The surface that the binder covers is formed mainly by two helical stretches and the loops that follow them, one stretch offering nonpolar side chains and an asparagine, the other rich in glutamate. It belongs to a helix-turn-helix domain protein from Methanothrix, and the binder is an antibody Fv. All structures and outcomes described here are computed, and none comes from an experiment.

Target sequence: MSSDKKAETRWWDGAVGHRYALEVLQHPLRRRMLILIANGIKETDQIAMKLGLAAPLAEYHLQMLEKALVIEQAEGGWGITPTGELYLEHVEAKR

Starting Fv: VH: QVQLQQSGPELVKPGASVKISCKASGYDITLRQMSWVKQRPGEGPEWIGRIFVLLDDTSSTGKFKDKATLTADKSSNTAYIHLSSLTSEDSAVYFCARQGSDLRFLYWGQGTTLTVSS VL: DIQMTQSPASLSASVGEAVTITCRLSENVNSDLAWYQQKQGKSPQLLVYRASTLAEGVPSRFSGSGSGTQFSLKINSLQPEDFGTYYCQHTSKYPFTFGGGTKLEIK

Residues are numbered sequentially along each chain, not by an antibody scheme. Binder residues carry a chain name, VH or VL, and all others belong to the target.

The starting design binds through VH in the model. In CDR-H1, VH Leu31 rests against Ile35, Leu88 and Glu92, VH Arg32 pairs with Glu85, and VH Gln33 hydrogen-bonds to Asn39. In CDR-H2, VH Phe52, VH Leu54 and VH Leu55 cover the patch around Ile35 and Leu36. From CDR-H3, VH Ser101 hydrogen-bonds to Glu85. Each variant is compared with the parent, the best design up to that point.

With asparagine in place of VH Asp28, in CDR-H1, the Fv is predicted to bind more tightly, and this variant becomes the parent. The aspartate has no steady contact, and the asparagine only grazes Arg95, so the contacts explain little. Removing a negative charge near a glutamate-rich helix may be what helps.

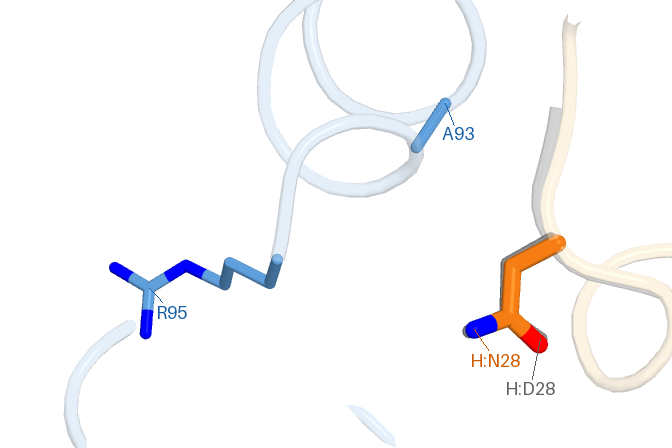
Asparagine in place of VH Asp28 near Ala93 and Arg95, with the old side chain gray, the new one orange and target residues blue. Dashes in these pictures mark polar contacts in a single prediction; the description keeps to bonds found in a majority of the models.

Isoleucine in place of VH Leu31 has a positive predicted effect and is carried forward. It keeps the leucine's contacts with Ile35, Leu88 and Glu92 and its backbone hydrogen bond to Asn39, and it also reaches Ala93. VH Asn28 now settles against Ala93 too, with a hydrogen bond between their backbones. Branching closer to the main chain seems to fit this nonpolar site better and to seat the loop around it.

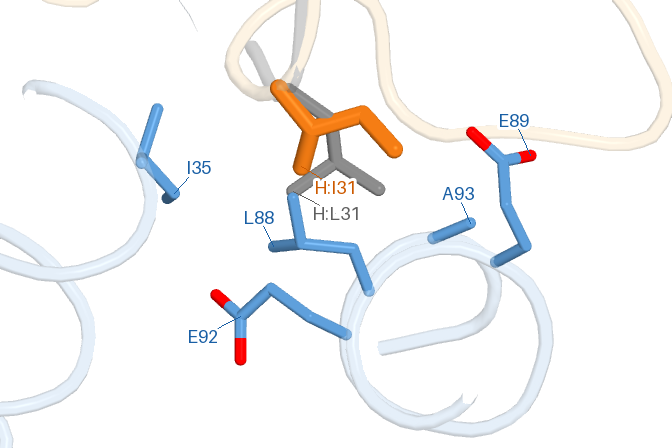
Isoleucine in place of VH Leu31, with Ile35, Leu88, Glu92 and Ala93.

The next variant has leucine in place of VH Gln33, lysine in place of VH Arg98 and asparagine in place of VH Ser101. It is predicted to bind far more weakly. The leucine still lies against Asn39 but cannot make glutamine's side-chain hydrogen bond to that residue's backbone. In the parent, both VH Arg98 and VH Arg32 form salt bridges with Glu89, and both bridges vanish. VH Asn101 keeps the bond to Glu85. The lost polar contacts are likely causes, though no single swap can be blamed.

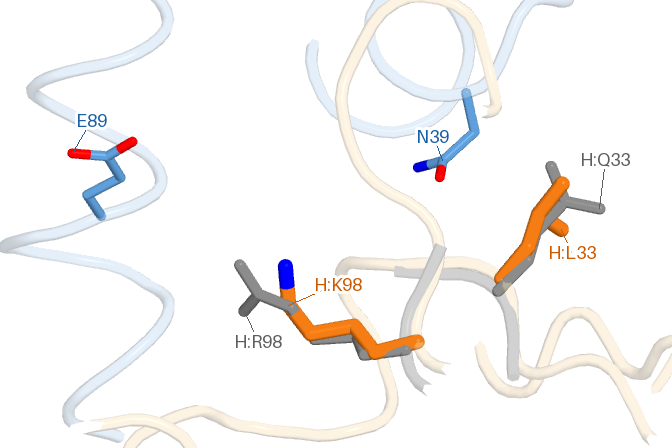
Leucine in place of VH Gln33 and lysine in place of VH Arg98, with Asn39 and Glu89.

For proline in place of VH Asn28, the predicted effect is negative. The ring lies against Glu92 and Ala93, but the backbone hydrogen bond with Ala93 is gone. Proline has no amide hydrogen and restricts the main chain, either of which could account for the loss.

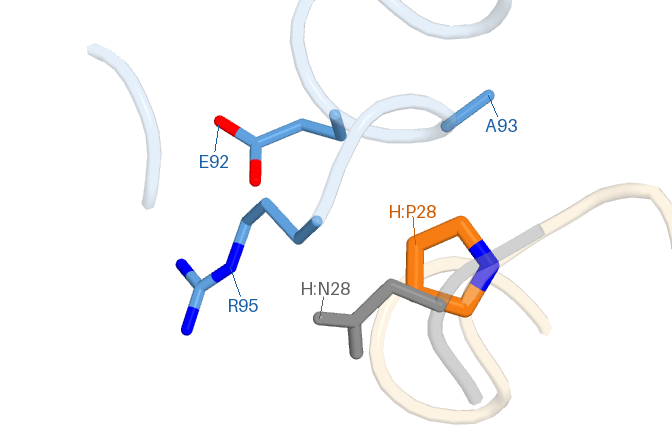
Proline in place of VH Asn28, beside Glu92, Ala93 and Arg95.

Aspartate in place of VH Asn28, asparagine in place of VH Gln33 and phenylalanine in place of VH Leu54 together give much weaker predicted binding. The aspartate merely brushes Glu92, and both it and VH Ile31 lose hold of Ala93. VH Asn33 still hydrogen-bonds to Asn39, but the shorter amide misses its backbone and no longer lies against it. The phenylalanine covers the same residues as the leucine, and new contacts from VH Ser101 to Ala38 do not rescue the combination.

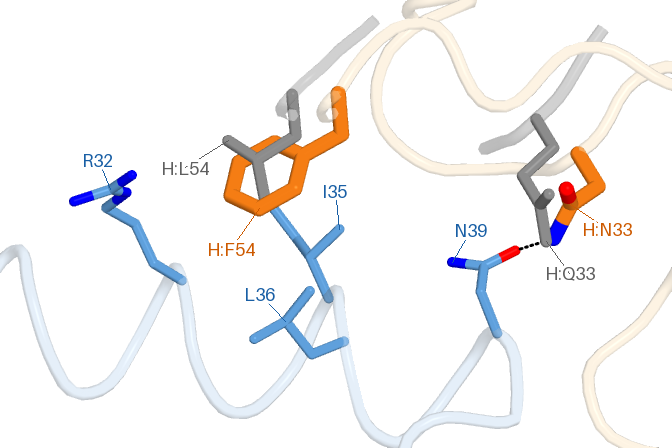
Phenylalanine in place of VH Leu54 and asparagine in place of VH Gln33, with the target's Arg32, Ile35, Leu36 and Asn39.

On its own, phenylalanine in place of VH Leu54 leaves predicted binding about the same, and the parent stands. Either side chain covers the target's Arg32, Ile35 and Leu36, although with the ring present VH Phe52 loses touch with Ile41. This suggests that the preceding variant suffers mainly from its other swaps.

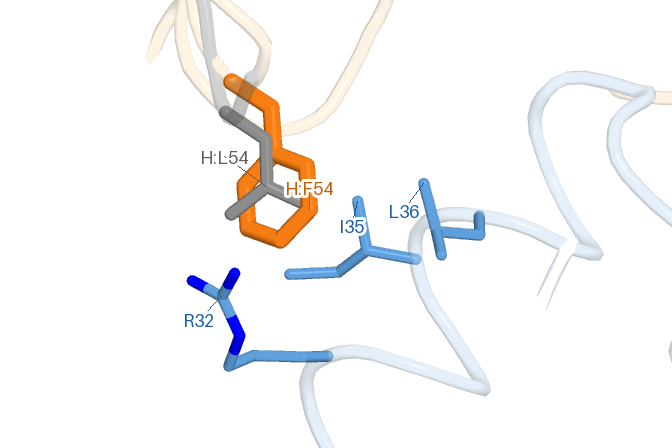
Phenylalanine in place of VH Leu54, against the target's Arg32, Ile35 and Leu36.

A variant with phenylalanine in place of VH Tyr27, serine in place of VH Arg32 and lysine in place of VH Gln33 is predicted to bind far more weakly. The model cannot place it reliably, so its contacts are unknown. In the parent, the tyrosine only skims Ala93, whereas the arginine bonds to Glu85, Glu89 and the backbone of Ala38, and the glutamine holds Asn39. Replacing these two neighbouring anchors at once plausibly undoes the interface.

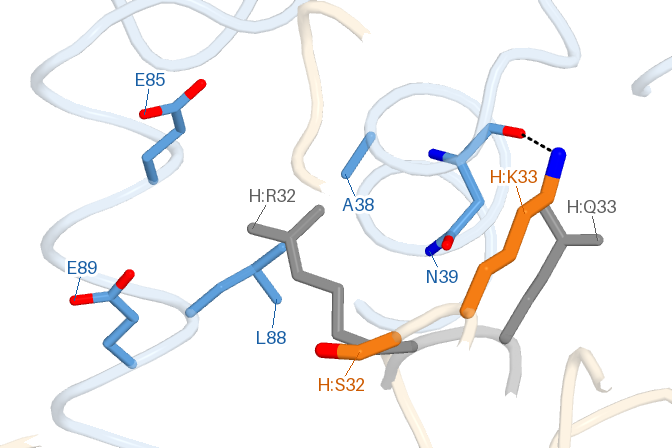
Serine in place of VH Arg32 and lysine in place of VH Gln33, with Ala38, Asn39, Glu85 and Glu89.

Histidine in place of VH Tyr27, proline in place of VH Thr30 and arginine in place of VH Ser101 have a strongly negative predicted effect. Again no trustworthy arrangement emerges. The parent's tyrosine and threonine make only glancing contact, with Ala93 and Ile35 respectively, while its serine bonds to Glu85. Proline might distort CDR-H1, or arginine might be too bulky despite its complementary charge, but the variant cannot separate these possibilities.

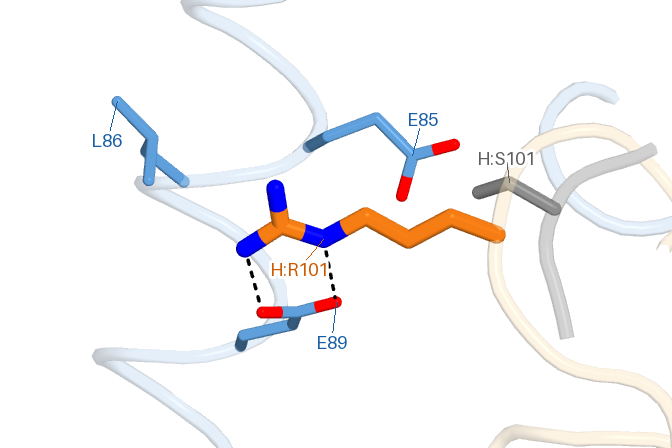
Arginine in place of VH Ser101, near Glu85, Leu86 and Glu89.

Another variant combines phenylalanine in place of VH Leu54, alanine in place of VH Gly100 and serine in place of VH Arg104. It is predicted to bind more tightly, and all three swaps pass into the new parent. The phenylalanine covers the same patch as before. The alanine lightly touches Ala38, where glycine had no steady contact, and neither residue at VH 104 engages the target. VH Ser101 now leans on Ala38 and VH Leu103 on Asn39, while VH Asn28 keeps only its backbone bond to Ala93. Since phenylalanine alone was neutral, the gain probably involves one or both CDR-H3 swaps, perhaps through a steadier loop.

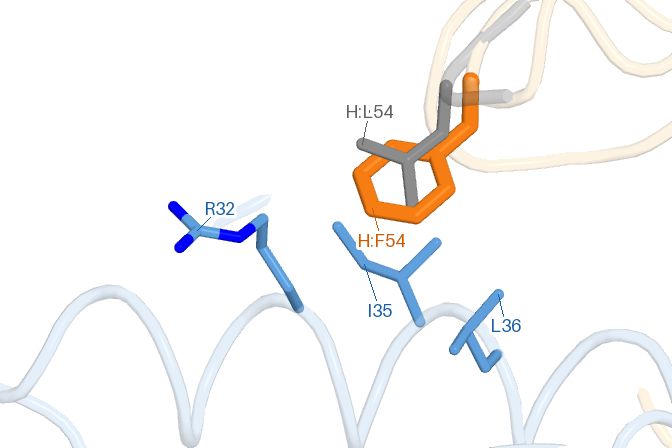
Phenylalanine in place of VH Leu54 in the combined variant, with the target's Arg32, Ile35 and Leu36.

Predicted binding weakens with aspartate in place of VH Asn28, asparagine in place of VH Gln33 and glycine in place of VH Leu103. The aspartate gives up the backbone bond to Ala93. VH Asn33 again keeps only part of the glutamine's hold on Asn39, and glycine removes the leucine's contact with that same residue. Any of these losses could contribute.

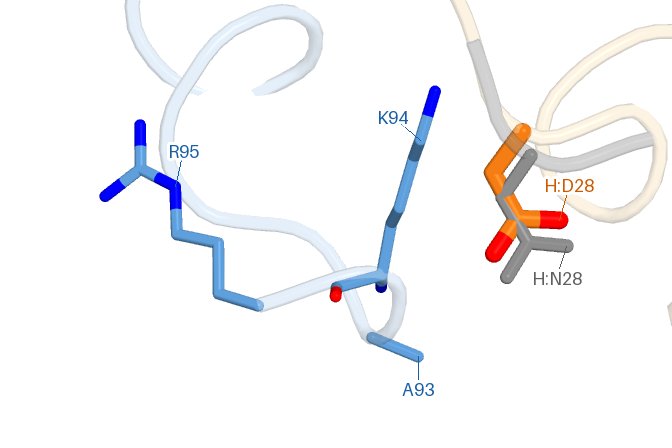
Aspartate in place of VH Asn28, near Ala93, Lys94 and Arg95.

Tyrosine in place of VH Arg98, in CDR-H3, has a negative predicted effect. The uncharged ring finds no lasting partner, and Glu89 loses its salt bridges with both this position and VH Arg32. The same double loss occurred in the variant carrying lysine here, which suggests that the arginine helps organize the charged cluster.

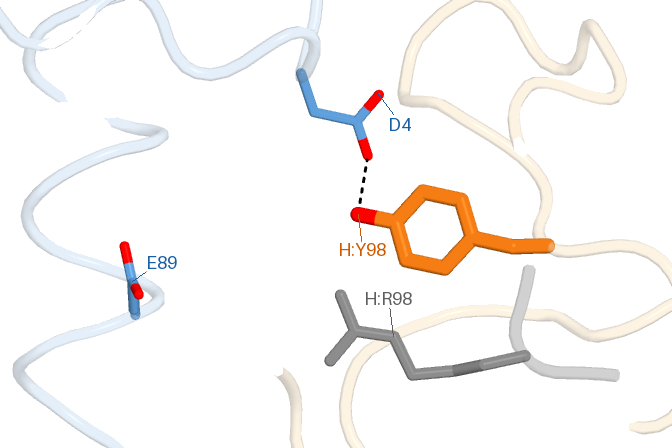
Tyrosine in place of VH Arg98, with Asp4 and Glu89.

Alanine in place of VH Gly26 makes no appreciable predicted difference and is not kept. The glycine's faint contact with Lys94 disappears, apparently at little cost on this rim of the interface.

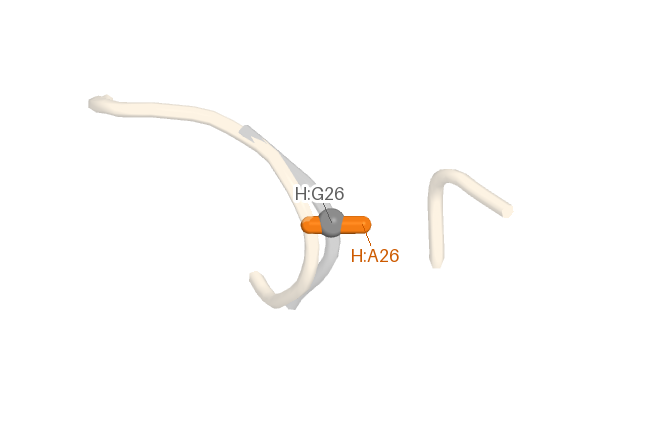
Alanine in place of VH Gly26, with no target residue close enough to be drawn.

With lysine in place of VH Arg32, the Fv is predicted to bind more weakly. Lysine keeps the salt bridge to Glu85 but not the one to Glu89 or the hydrogen bond to the backbone of Ala38. VH Asn28 and VH Ile31 also let go of Ala93. Charge alone seems insufficient here, since arginine's broad guanidinium group can serve several partners at once more readily than lysine's amine.

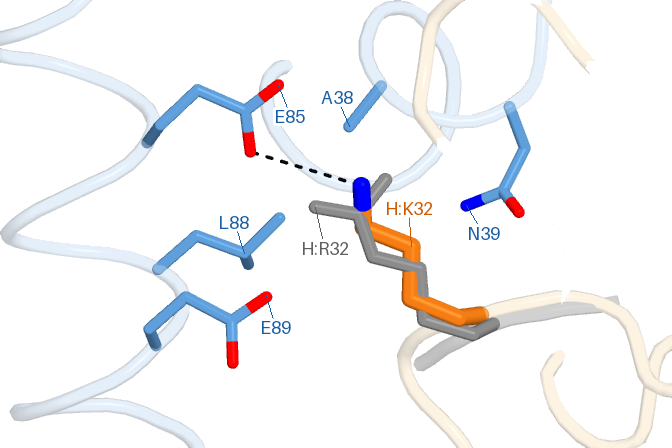
Lysine in place of VH Arg32, with Ala38, Asn39, Glu85 and Glu89.

Restoring leucine in place of VH Phe54 is essentially neutral in the prediction, so the parent keeps its phenylalanine. The leucine meets the target's Arg32 and Ile35 but not Leu36, and the contacts of VH Ser101 with Ala38 and VH Leu103 with Asn39 lapse. Those contacts therefore seem insufficient to explain the earlier gain from the combined swaps.

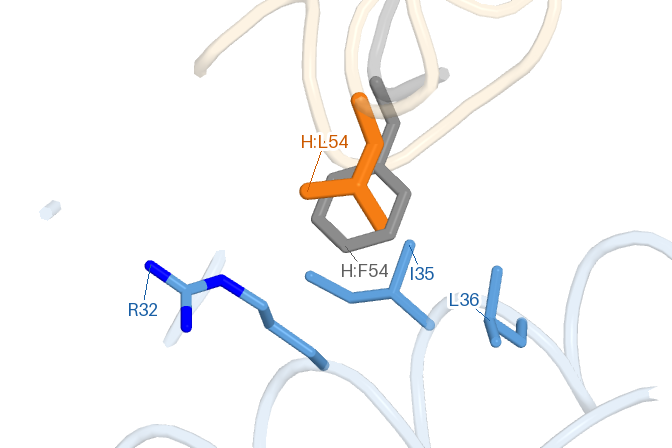
Leucine in place of VH Phe54, beside the target's Arg32, Ile35 and Leu36.

Alanine in place of VH Tyr27 leaves predicted binding about where it was and is not carried forward. Both residues just skim Ala93. VH Asn28 gains hydrogen bonds to the backbones of Glu92 and Ala93 and sits closer against the latter, without net benefit. The aromatic ring appears dispensable for this interface.

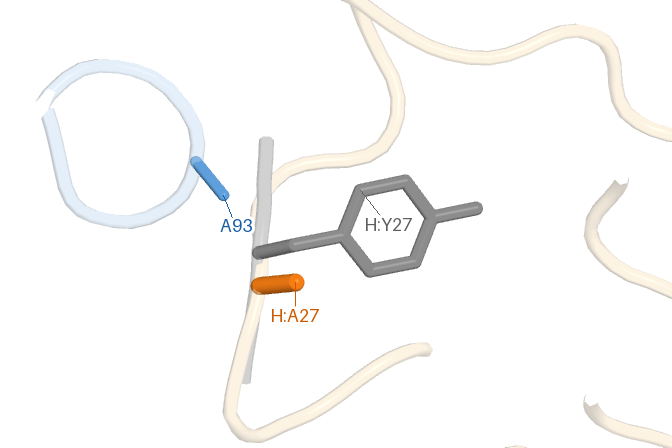
Alanine in place of VH Tyr27, near Ala93.

For histidine in place of VH Gly26, lysine in place of VH Tyr27 and arginine in place of VH Leu103, the predicted effect is strongly negative. The Fv shifts on the target. The histidine meets Glu75, the lysine has no steady partner, and the arginine lies against Leu69, whereas the leucine touched Asn39. CDR-H1 loses its hold on Ala93 and its bond to the backbone of Ala38. The new contacts apparently cannot replace these, though which swap drives the shift is unknown.

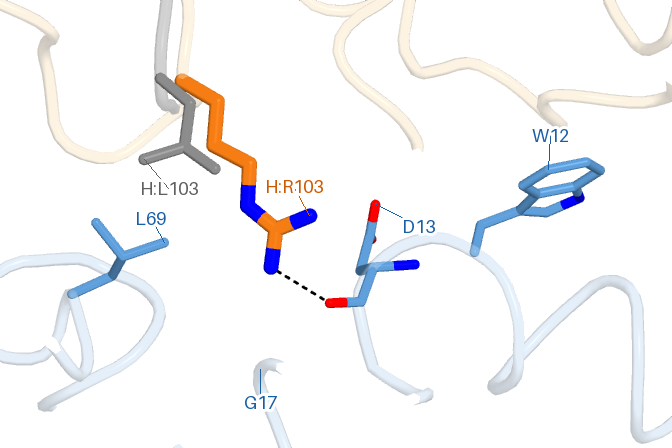
Arginine in place of VH Leu103, with the old binder laid onto the new pose and Trp12, Asp13, Gly17 and Leu69 drawn.

The best design overall differs from the start by VH Asn28, VH Ile31, VH Phe54, VH Ala100 and VH Ser104. It is predicted to bind far more tightly than the starting Fv, and its interface is modelled with confidence.

Final Fv: VH: QVQLQQSGPELVKPGASVKISCKASGYNITIRQMSWVKQRPGEGPEWIGRIFVFLDDTSSTGKFKDKATLTADKSSNTAYIHLSSLTSEDSAVYFCARQASDLSFLYWGQGTTLTVSS VL: DIQMTQSPASLSASVGEAVTITCRLSENVNSDLAWYQQKQGKSPQLLVYRASTLAEGVPSRFSGSGSGTQFSLKINSLQPEDFGTYYCQHTSKYPFTFGGGTKLEIK

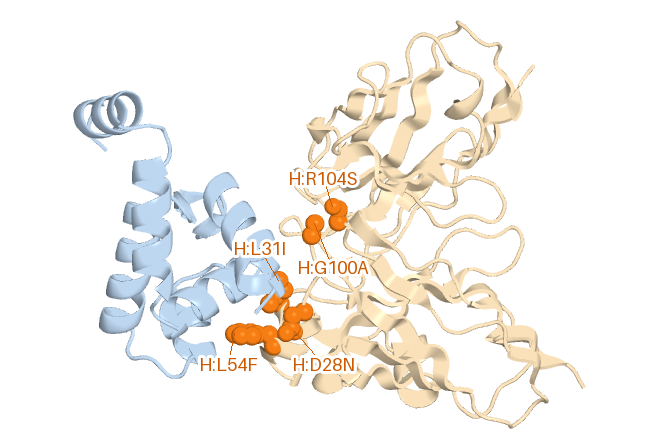
The whole final complex, with the target pale blue, the binder pale orange and side chains that differ from the start as orange spheres.

Against this target, the predictions favor a nonpolar cover over Ile35, Leu36 and Leu88, bordered by well-placed polar groups. Isoleucine is preferred to leucine at VH 31. In CDR-H2, VH Phe52 and VH Leu55 complete the cover, though neither is varied, and VH 54 accepts leucine or phenylalanine. Arginines at VH 32 and VH 98 suit the acidic pair Glu85 and Glu89, with VH Ser101 bonding alongside. Glutamine at VH 33 reaches the backbone of Asn39, and every variant replacing it has weaker predicted binding, although always in company with other swaps. VH 28 is best served by neutral asparagine, whose backbone pairs with Ala93. VH Ala100 and VH Ser104 are favored as part of a combination, while VH 26 and VH 27 each tolerate alanine.

The predictions disfavor aspartate or proline at VH 28, lysine at VH 32 and tyrosine at VH 98. They also give no support to adding positive charge indiscriminately, since this acidic surface appears to reward it only where the side chain has the reach and shape to meet its partners.